Designing an antibody Fv against a Fibrobacter cupin domain

The site on this cupin 2 conserved barrel domain-containing protein from Fibrobacter sp. posed a mixed chemical problem. Its strands and loops expose hydrophobic side chains among acids and lysines, so an antibody must cover greasy patches without burying unpaired charges.

Target sequence: MVVQPHREFQMIGGTKRTQVAVMVIFPGEFCSSEDIEDLRSDQWFYIISGSGMAKVEHSDIKISKGSMLLVEAGERYQIISTVEQLSILNFFVPQ

Starting Fv: VH: EVQLVQSGPELKKPGASVKVSCKASGYTFTRYVINWVRQAPGQGLEWMGWILSYESEATYADDFKGRFVFSLDTSVSTAYLQISSLKAEDTAVYYCERLSEDGNWGQGTLVTVSS VL: DIQVTQSPSSLSASVGDRVTITCITSTDIGNDLNWYQQKPGKVPKLLISGASRLLPGVPSRFSGSGSGTDFTLTISSLQPEDVATYYCLQHYTFPWTFGQGTKVEIK

Numbering is sequential along each chain, not by an antibody convention. All structures and binding effects here were computed, not measured, and may be mistaken.

At the start, the heavy chain lay across target P27 to F30 and reached I80 and T82. The light chain met target M53, K62, T82 and V83.

1. Heavy-chain Y54G + light-chain Y92V replaced tyrosines resting on target F30 and K62, respectively. The pair was predicted to be tolerated, with no real gain, and was not kept. G54 had no steady contact, and V92 only grazed target M53 and K62. Neither ring seemed essential at this stage.

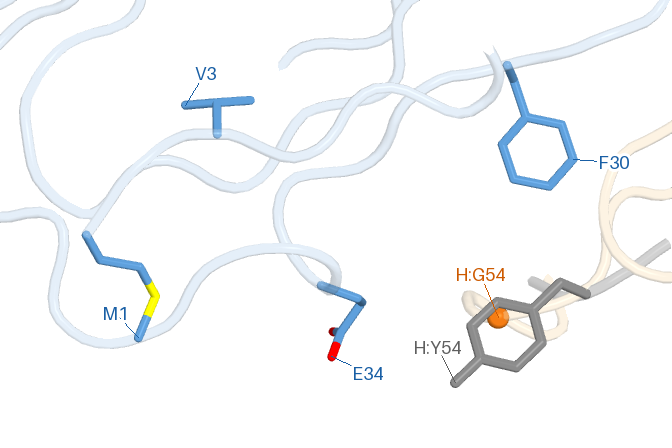
Heavy-chain Y54G near target F30 and E34, with the old side chain gray, the new one orange and target residues blue. Each close-up shows one of several predicted models, with close polar atoms joined by dashes; only those that persist from model to model count as bonds in the text.

2. Heavy-chain Y32F + E57D altered a tyrosine that packed on target G28 and E29, hydrogen-bonding to the latter, and a glutamate that brushed target K55 and Q78. This variant was predicted to bind better and became the best design so far. F32 kept the packing without the hydrogen bond, while D57 stayed peripheral. The ring apparently mattered more than its hydroxyl, though either mutation could have supplied the gain.

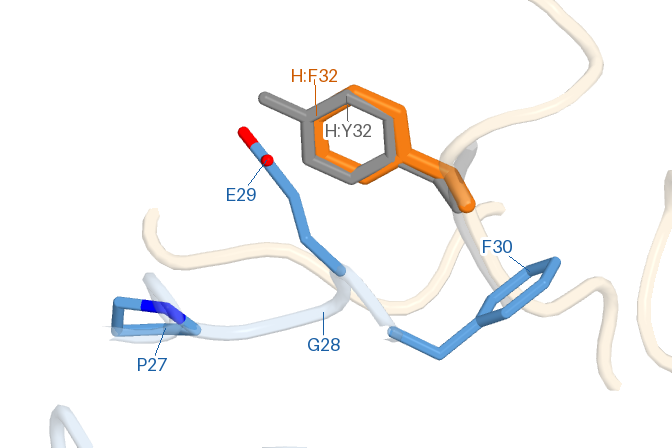
Heavy-chain Y32F beside target G28 and E29.

3. Heavy-chain R31 now formed a salt bridge with target E29 and a backbone hydrogen bond with F30, while heavy-chain L52 sat against target F30, Q78 and I80. Heavy-chain R31K + L52W was predicted to bind worse and was dropped. The complex could not be modelled reliably. Lysine preserves the charge, so crowding by tryptophan is a plausible but unproven cause.

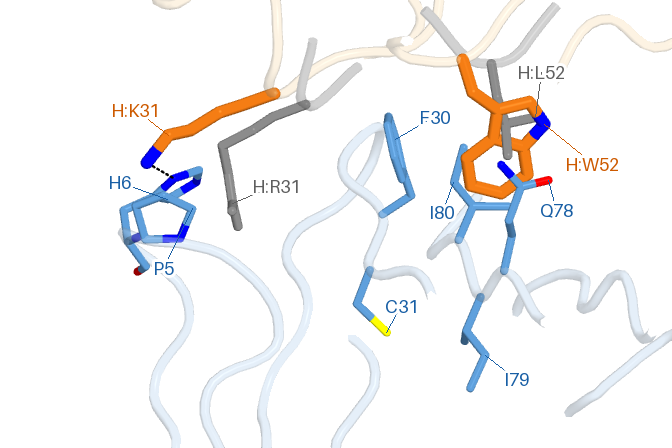
Heavy-chain L52W and R31K with target H6, F30, Q78 and I80.

4. Next came heavy-chain V33D + S53K with light-chain N31S. V33 hydrogen-bonded to target G28 through its backbone, S53 skimmed target F30, and N31 had no steady partner. The combination was predicted to be severely damaging, with no dependable binding geometry, and was discarded. Placing charges beside the nonpolar G28 and F30 patch may have cost too much in lost hydration.

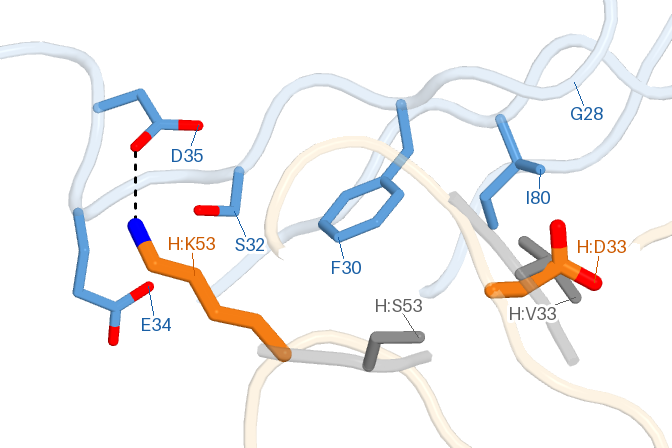
Heavy-chain S53K and V33D near target G28, F30 and I80.

5. Heavy-chain S53I + light-chain Y92W enlarged residues at the edge of target F30 and against K62, respectively. Predicted binding was about the same, so the best design so far stood. I53 still only skimmed F30, and W92 packed on K62. Heavy-chain R31 gained contacts with target F30, S32 and D35, but heavy-chain F32 lost G28, perhaps an even trade.

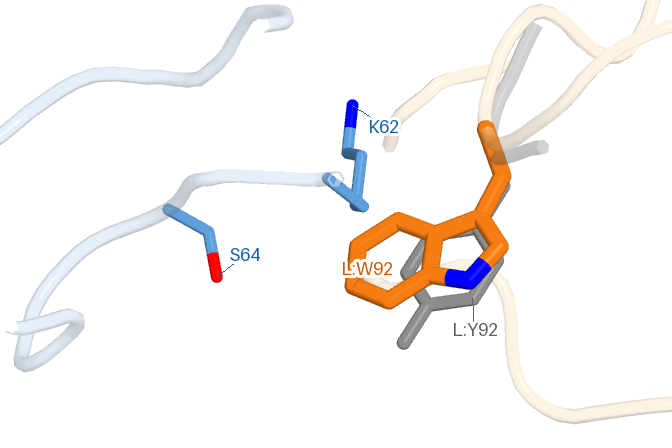
Light-chain Y92W beside target K62 and S64.

6. Heavy-chain L99R + S100R changed the CDR-H3 loop, where L99 packed on target G28 and T82 and S100 lightly touched P27 and G28. The variant was predicted to bind far worse and was set aside. Its placement on the target was uncertain. Long cationic side chains probably suited this largely uncharged surface poorly.

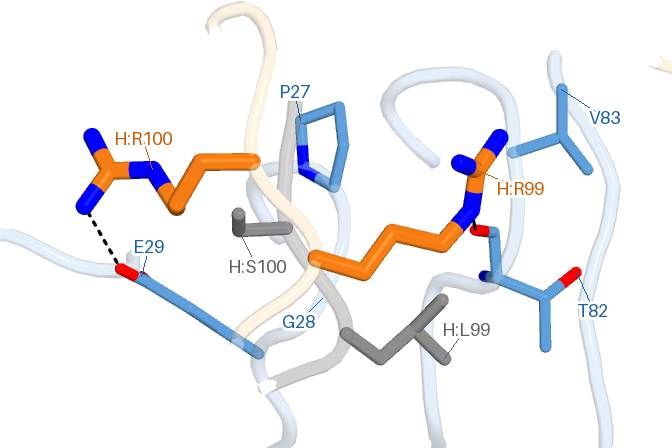
Heavy-chain L99R and S100R near target P27, G28 and T82.

7. In heavy-chain D57L + T59R + S100N, the old D57 lay near target K55 and Q78, T59 hydrogen-bonded to K55, and S100 bordered P27 and G28. These mutations were predicted to be very damaging and were not retained. No trustworthy complex emerged. Removing an acid and adding an arginine near K55 could create repulsion, and asparagine might crowd position 100.

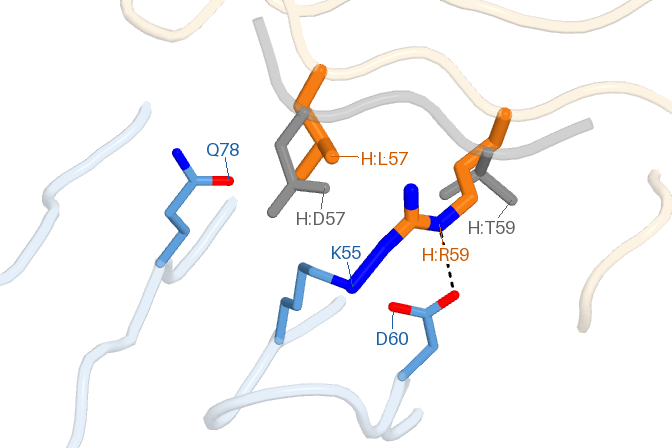
Heavy-chain D57L and T59R near target K55, D60 and Q78.

8. Heavy-chain S100G was joined by light-chain H91T + T93N. S100 grazed target P27 and G28, H91 packed on target V83, and T93 made no lasting contact. Together they were predicted to be advantageous, and all were carried forward. G100 also brushed target T82, T91 left V83 for a faint contact with K62, and N93 stayed uninvolved. These contacts do not explain the gain, although glycine may have let the loop settle more comfortably.

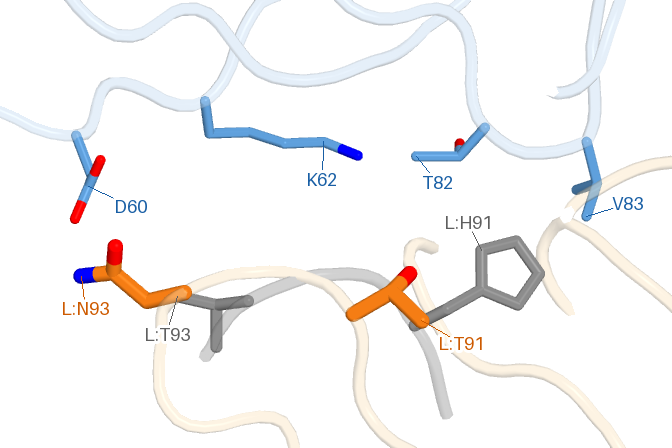
Light-chain H91T and T93N with target K62, T82 and V83.

9. Heavy-chain S53Y + G100V with light-chain S49T added bulk at positions near target F30, near P27, G28 and T82, and against V83, respectively. The result was predicted to bind much worse and was abandoned. The model gave no convincing arrangement. Valine, like arginine and asparagine before it, may have been too large for position 100, though none was tried alone.

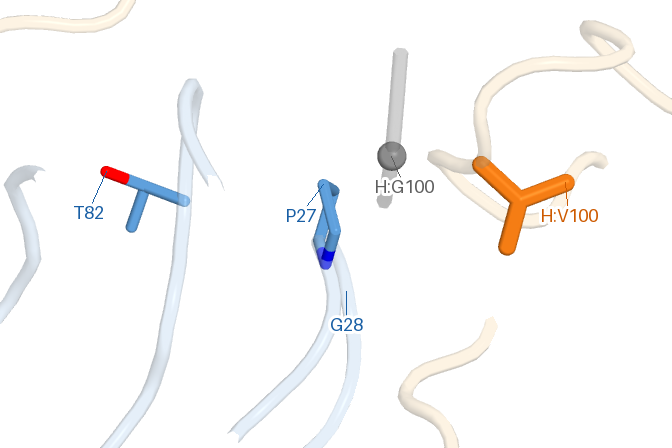
Heavy-chain G100V beside target P27, G28 and T82.

10. Heavy-chain R31L came with light-chain N34W + N93E. R31 packed on target H6 and E29 and paired with the latter's charge, N34 just reached target V83, and N93 was free. This set was predicted to be strongly damaging and was not adopted. L31 retained H6 and bonded to the F30 backbone but lost the salt bridge. W34 packed on target T82 and V83, while light-chain W96 lost T82. E93 grazed target M53, and heavy-chain E55 gained a salt bridge with target R76. The new contacts apparently could not replace the established ones.

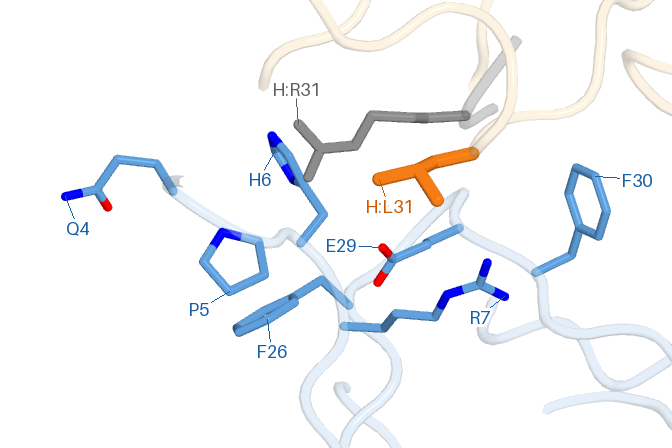
Heavy-chain R31L near target H6, E29 and F30.

11. Heavy-chain S53T + light-chain T91Y changed residues making only glancing contact with target F30 and K62, respectively. The pair was predicted to bind far better and became the best design so far. T53 remained marginal, but Y91 packed on target V83, restoring the contact histidine had made. Heavy-chain Y54 gained packing on target D35, and heavy-chain D57 lost a hydrogen bond to Q78. Covering V83 with a larger, less polar ring is an attractive explanation, though T53 may have helped position its neighbour Y54.

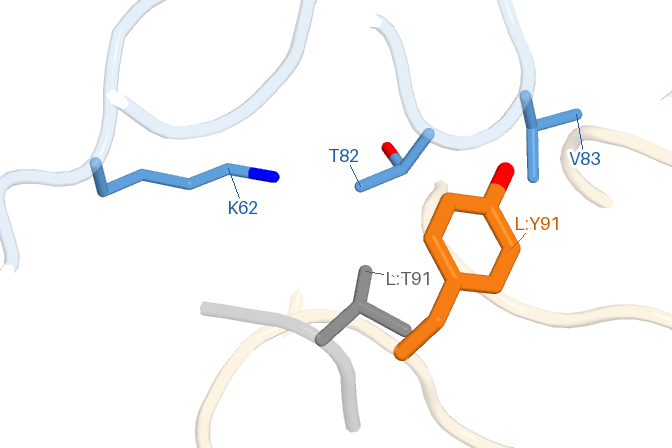
Light-chain T91Y with target K62, T82 and V83.

12. Heavy-chain F32L + D57R + L99H altered the packing on target G28 and E29, the acid near K55 and Q78, and the leucine over G28 and T82. The variant was predicted to bind far worse and was dropped. Its binding mode was unresolved. Weaker nonpolar cover around G28 and a positive charge near K55 could both have contributed.

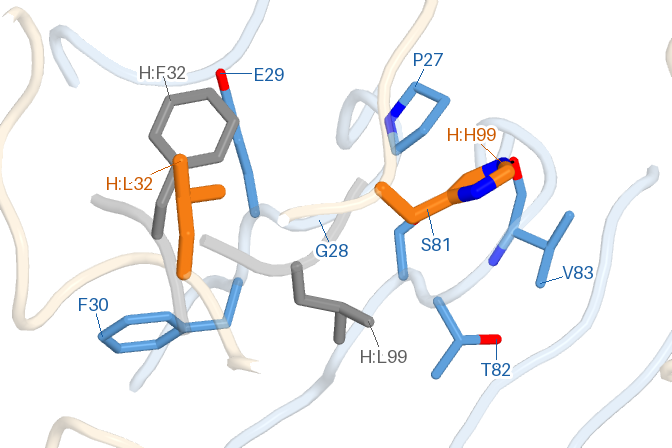
Heavy-chain F32L and L99H around target G28, E29 and T82.

13. Heavy-chain Y54 by now packed on target F30, S32, E34 and D35 and hydrogen-bonded to D35. Heavy-chain E101 rested on target P27, and light-chain R53 brushed V83 and E84. Heavy-chain Y54H + E101Y with light-chain R53N was predicted to be damaging and was not kept. H54 lost S32 but hydrogen-bonded to both acids, Y101 added target P5, and N53 lost contact. Heavy-chain E55 now lay close to target E34. That repulsion, or losing the positive charge near E84, may have outweighed the additions.

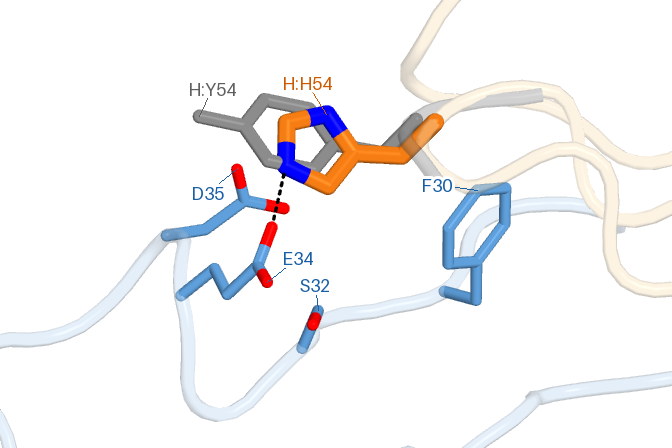
Heavy-chain Y54H among target F30, S32, E34 and D35.

14. Heavy-chain F32L + Y54M with light-chain R53E revisited the ring on target G28 and E29, the tyrosine spanning F30 to D35, and the arginine near E84. This combination was predicted to bind much worse and was discarded. L32 kept its partners, M54 held F30 and D35 without a hydrogen bond, and E53 made no steady contact. Lost rings or the charge reversal could be responsible. Removing Y54 had been tolerated in variant 1, but it then had a smaller role.

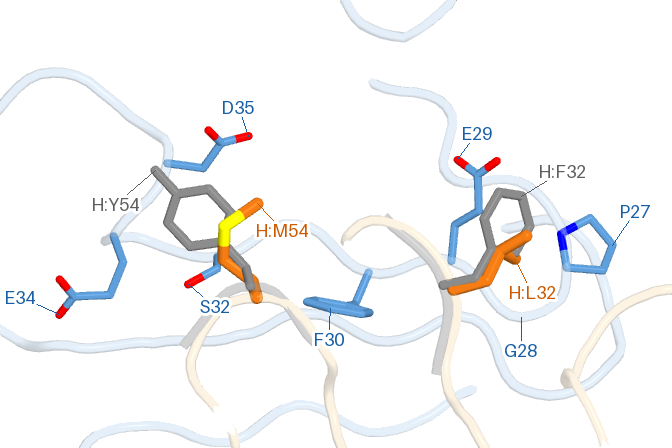
Heavy-chain Y54M and F32L near target G28, E29, F30 and D35.

15. Heavy-chain L52N + E55D came with light-chain R53L. L52 packed on target F30, K55, Q78 and I80, E55 hydrogen-bonded to S32 and Q78, and R53 bordered V83 and E84. The mutations were predicted to be highly damaging and were not retained. No credible complex was obtained. Asparagine probably covered the hydrophobic patch poorly, and aspartate may have been too short to reach glutamate's partners.

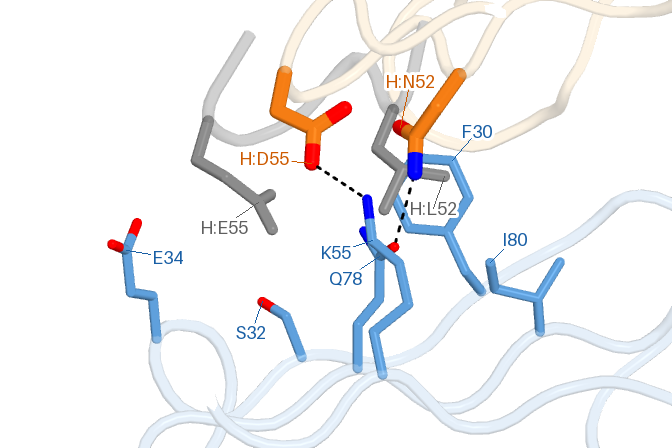
Heavy-chain L52N and E55D with target F30, S32, Q78 and I80.

The overall best was variant 11, carrying heavy-chain Y32F + S53T + E57D + S100G and light-chain H91Y + T93N. It was predicted to bind far better than the start, with a confidently modelled interface.

Final Fv: VH: EVQLVQSGPELKKPGASVKVSCKASGYTFTRFVINWVRQAPGQGLEWMGWILTYESDATYADDFKGRFVFSLDTSVSTAYLQISSLKAEDTAVYYCERLGEDGNWGQGTLVTVSS VL: DIQVTQSPSSLSASVGDRVTITCITSTDIGNDLNWYQQKPGKVPKLLISGASRLLPGVPSRFSGSGSGTDFTLTISSLQPEDVATYYCLQYYNFPWTFGQGTKVEIK

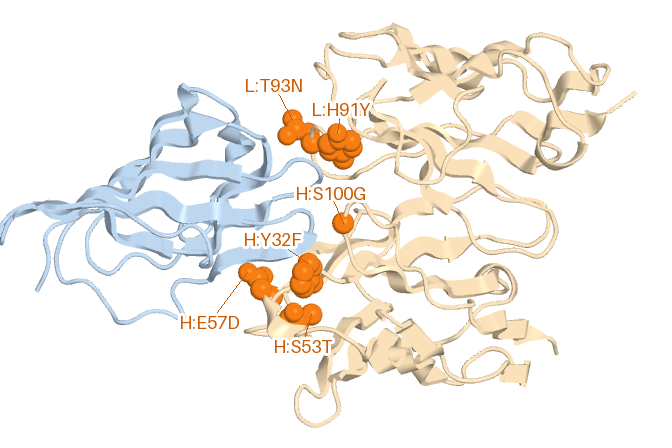
The final complex, with the target pale blue, the binder pale orange and side chains differing from the start as orange spheres.

Because mutations always came in groups, preferences at individual positions remain inferences. The predictions favor nonpolar cover at the centre: heavy-chain F32 and L99 around target G28, heavy-chain W50 and L52 over I80, and light-chain Y91, F94 and W96 on V83, M53 and T82, respectively. Heavy-chain V33 supplies a backbone hydrogen bond to G28, and glycine appears to suit the nearby heavy-chain position 100.

At the rim, the predictions favor matched polar partners: heavy-chain R31 with target E29, heavy-chain Y54 with D35, heavy-chain E55 with S32 and Q78, and light-chain D32 with K62. They argue against charged or polar replacements at heavy-chain 33 and 99, departures from leucine at heavy-chain 52, bulk at heavy-chain 100, positive charge near target K55, and removing light-chain R53 from beside target E84.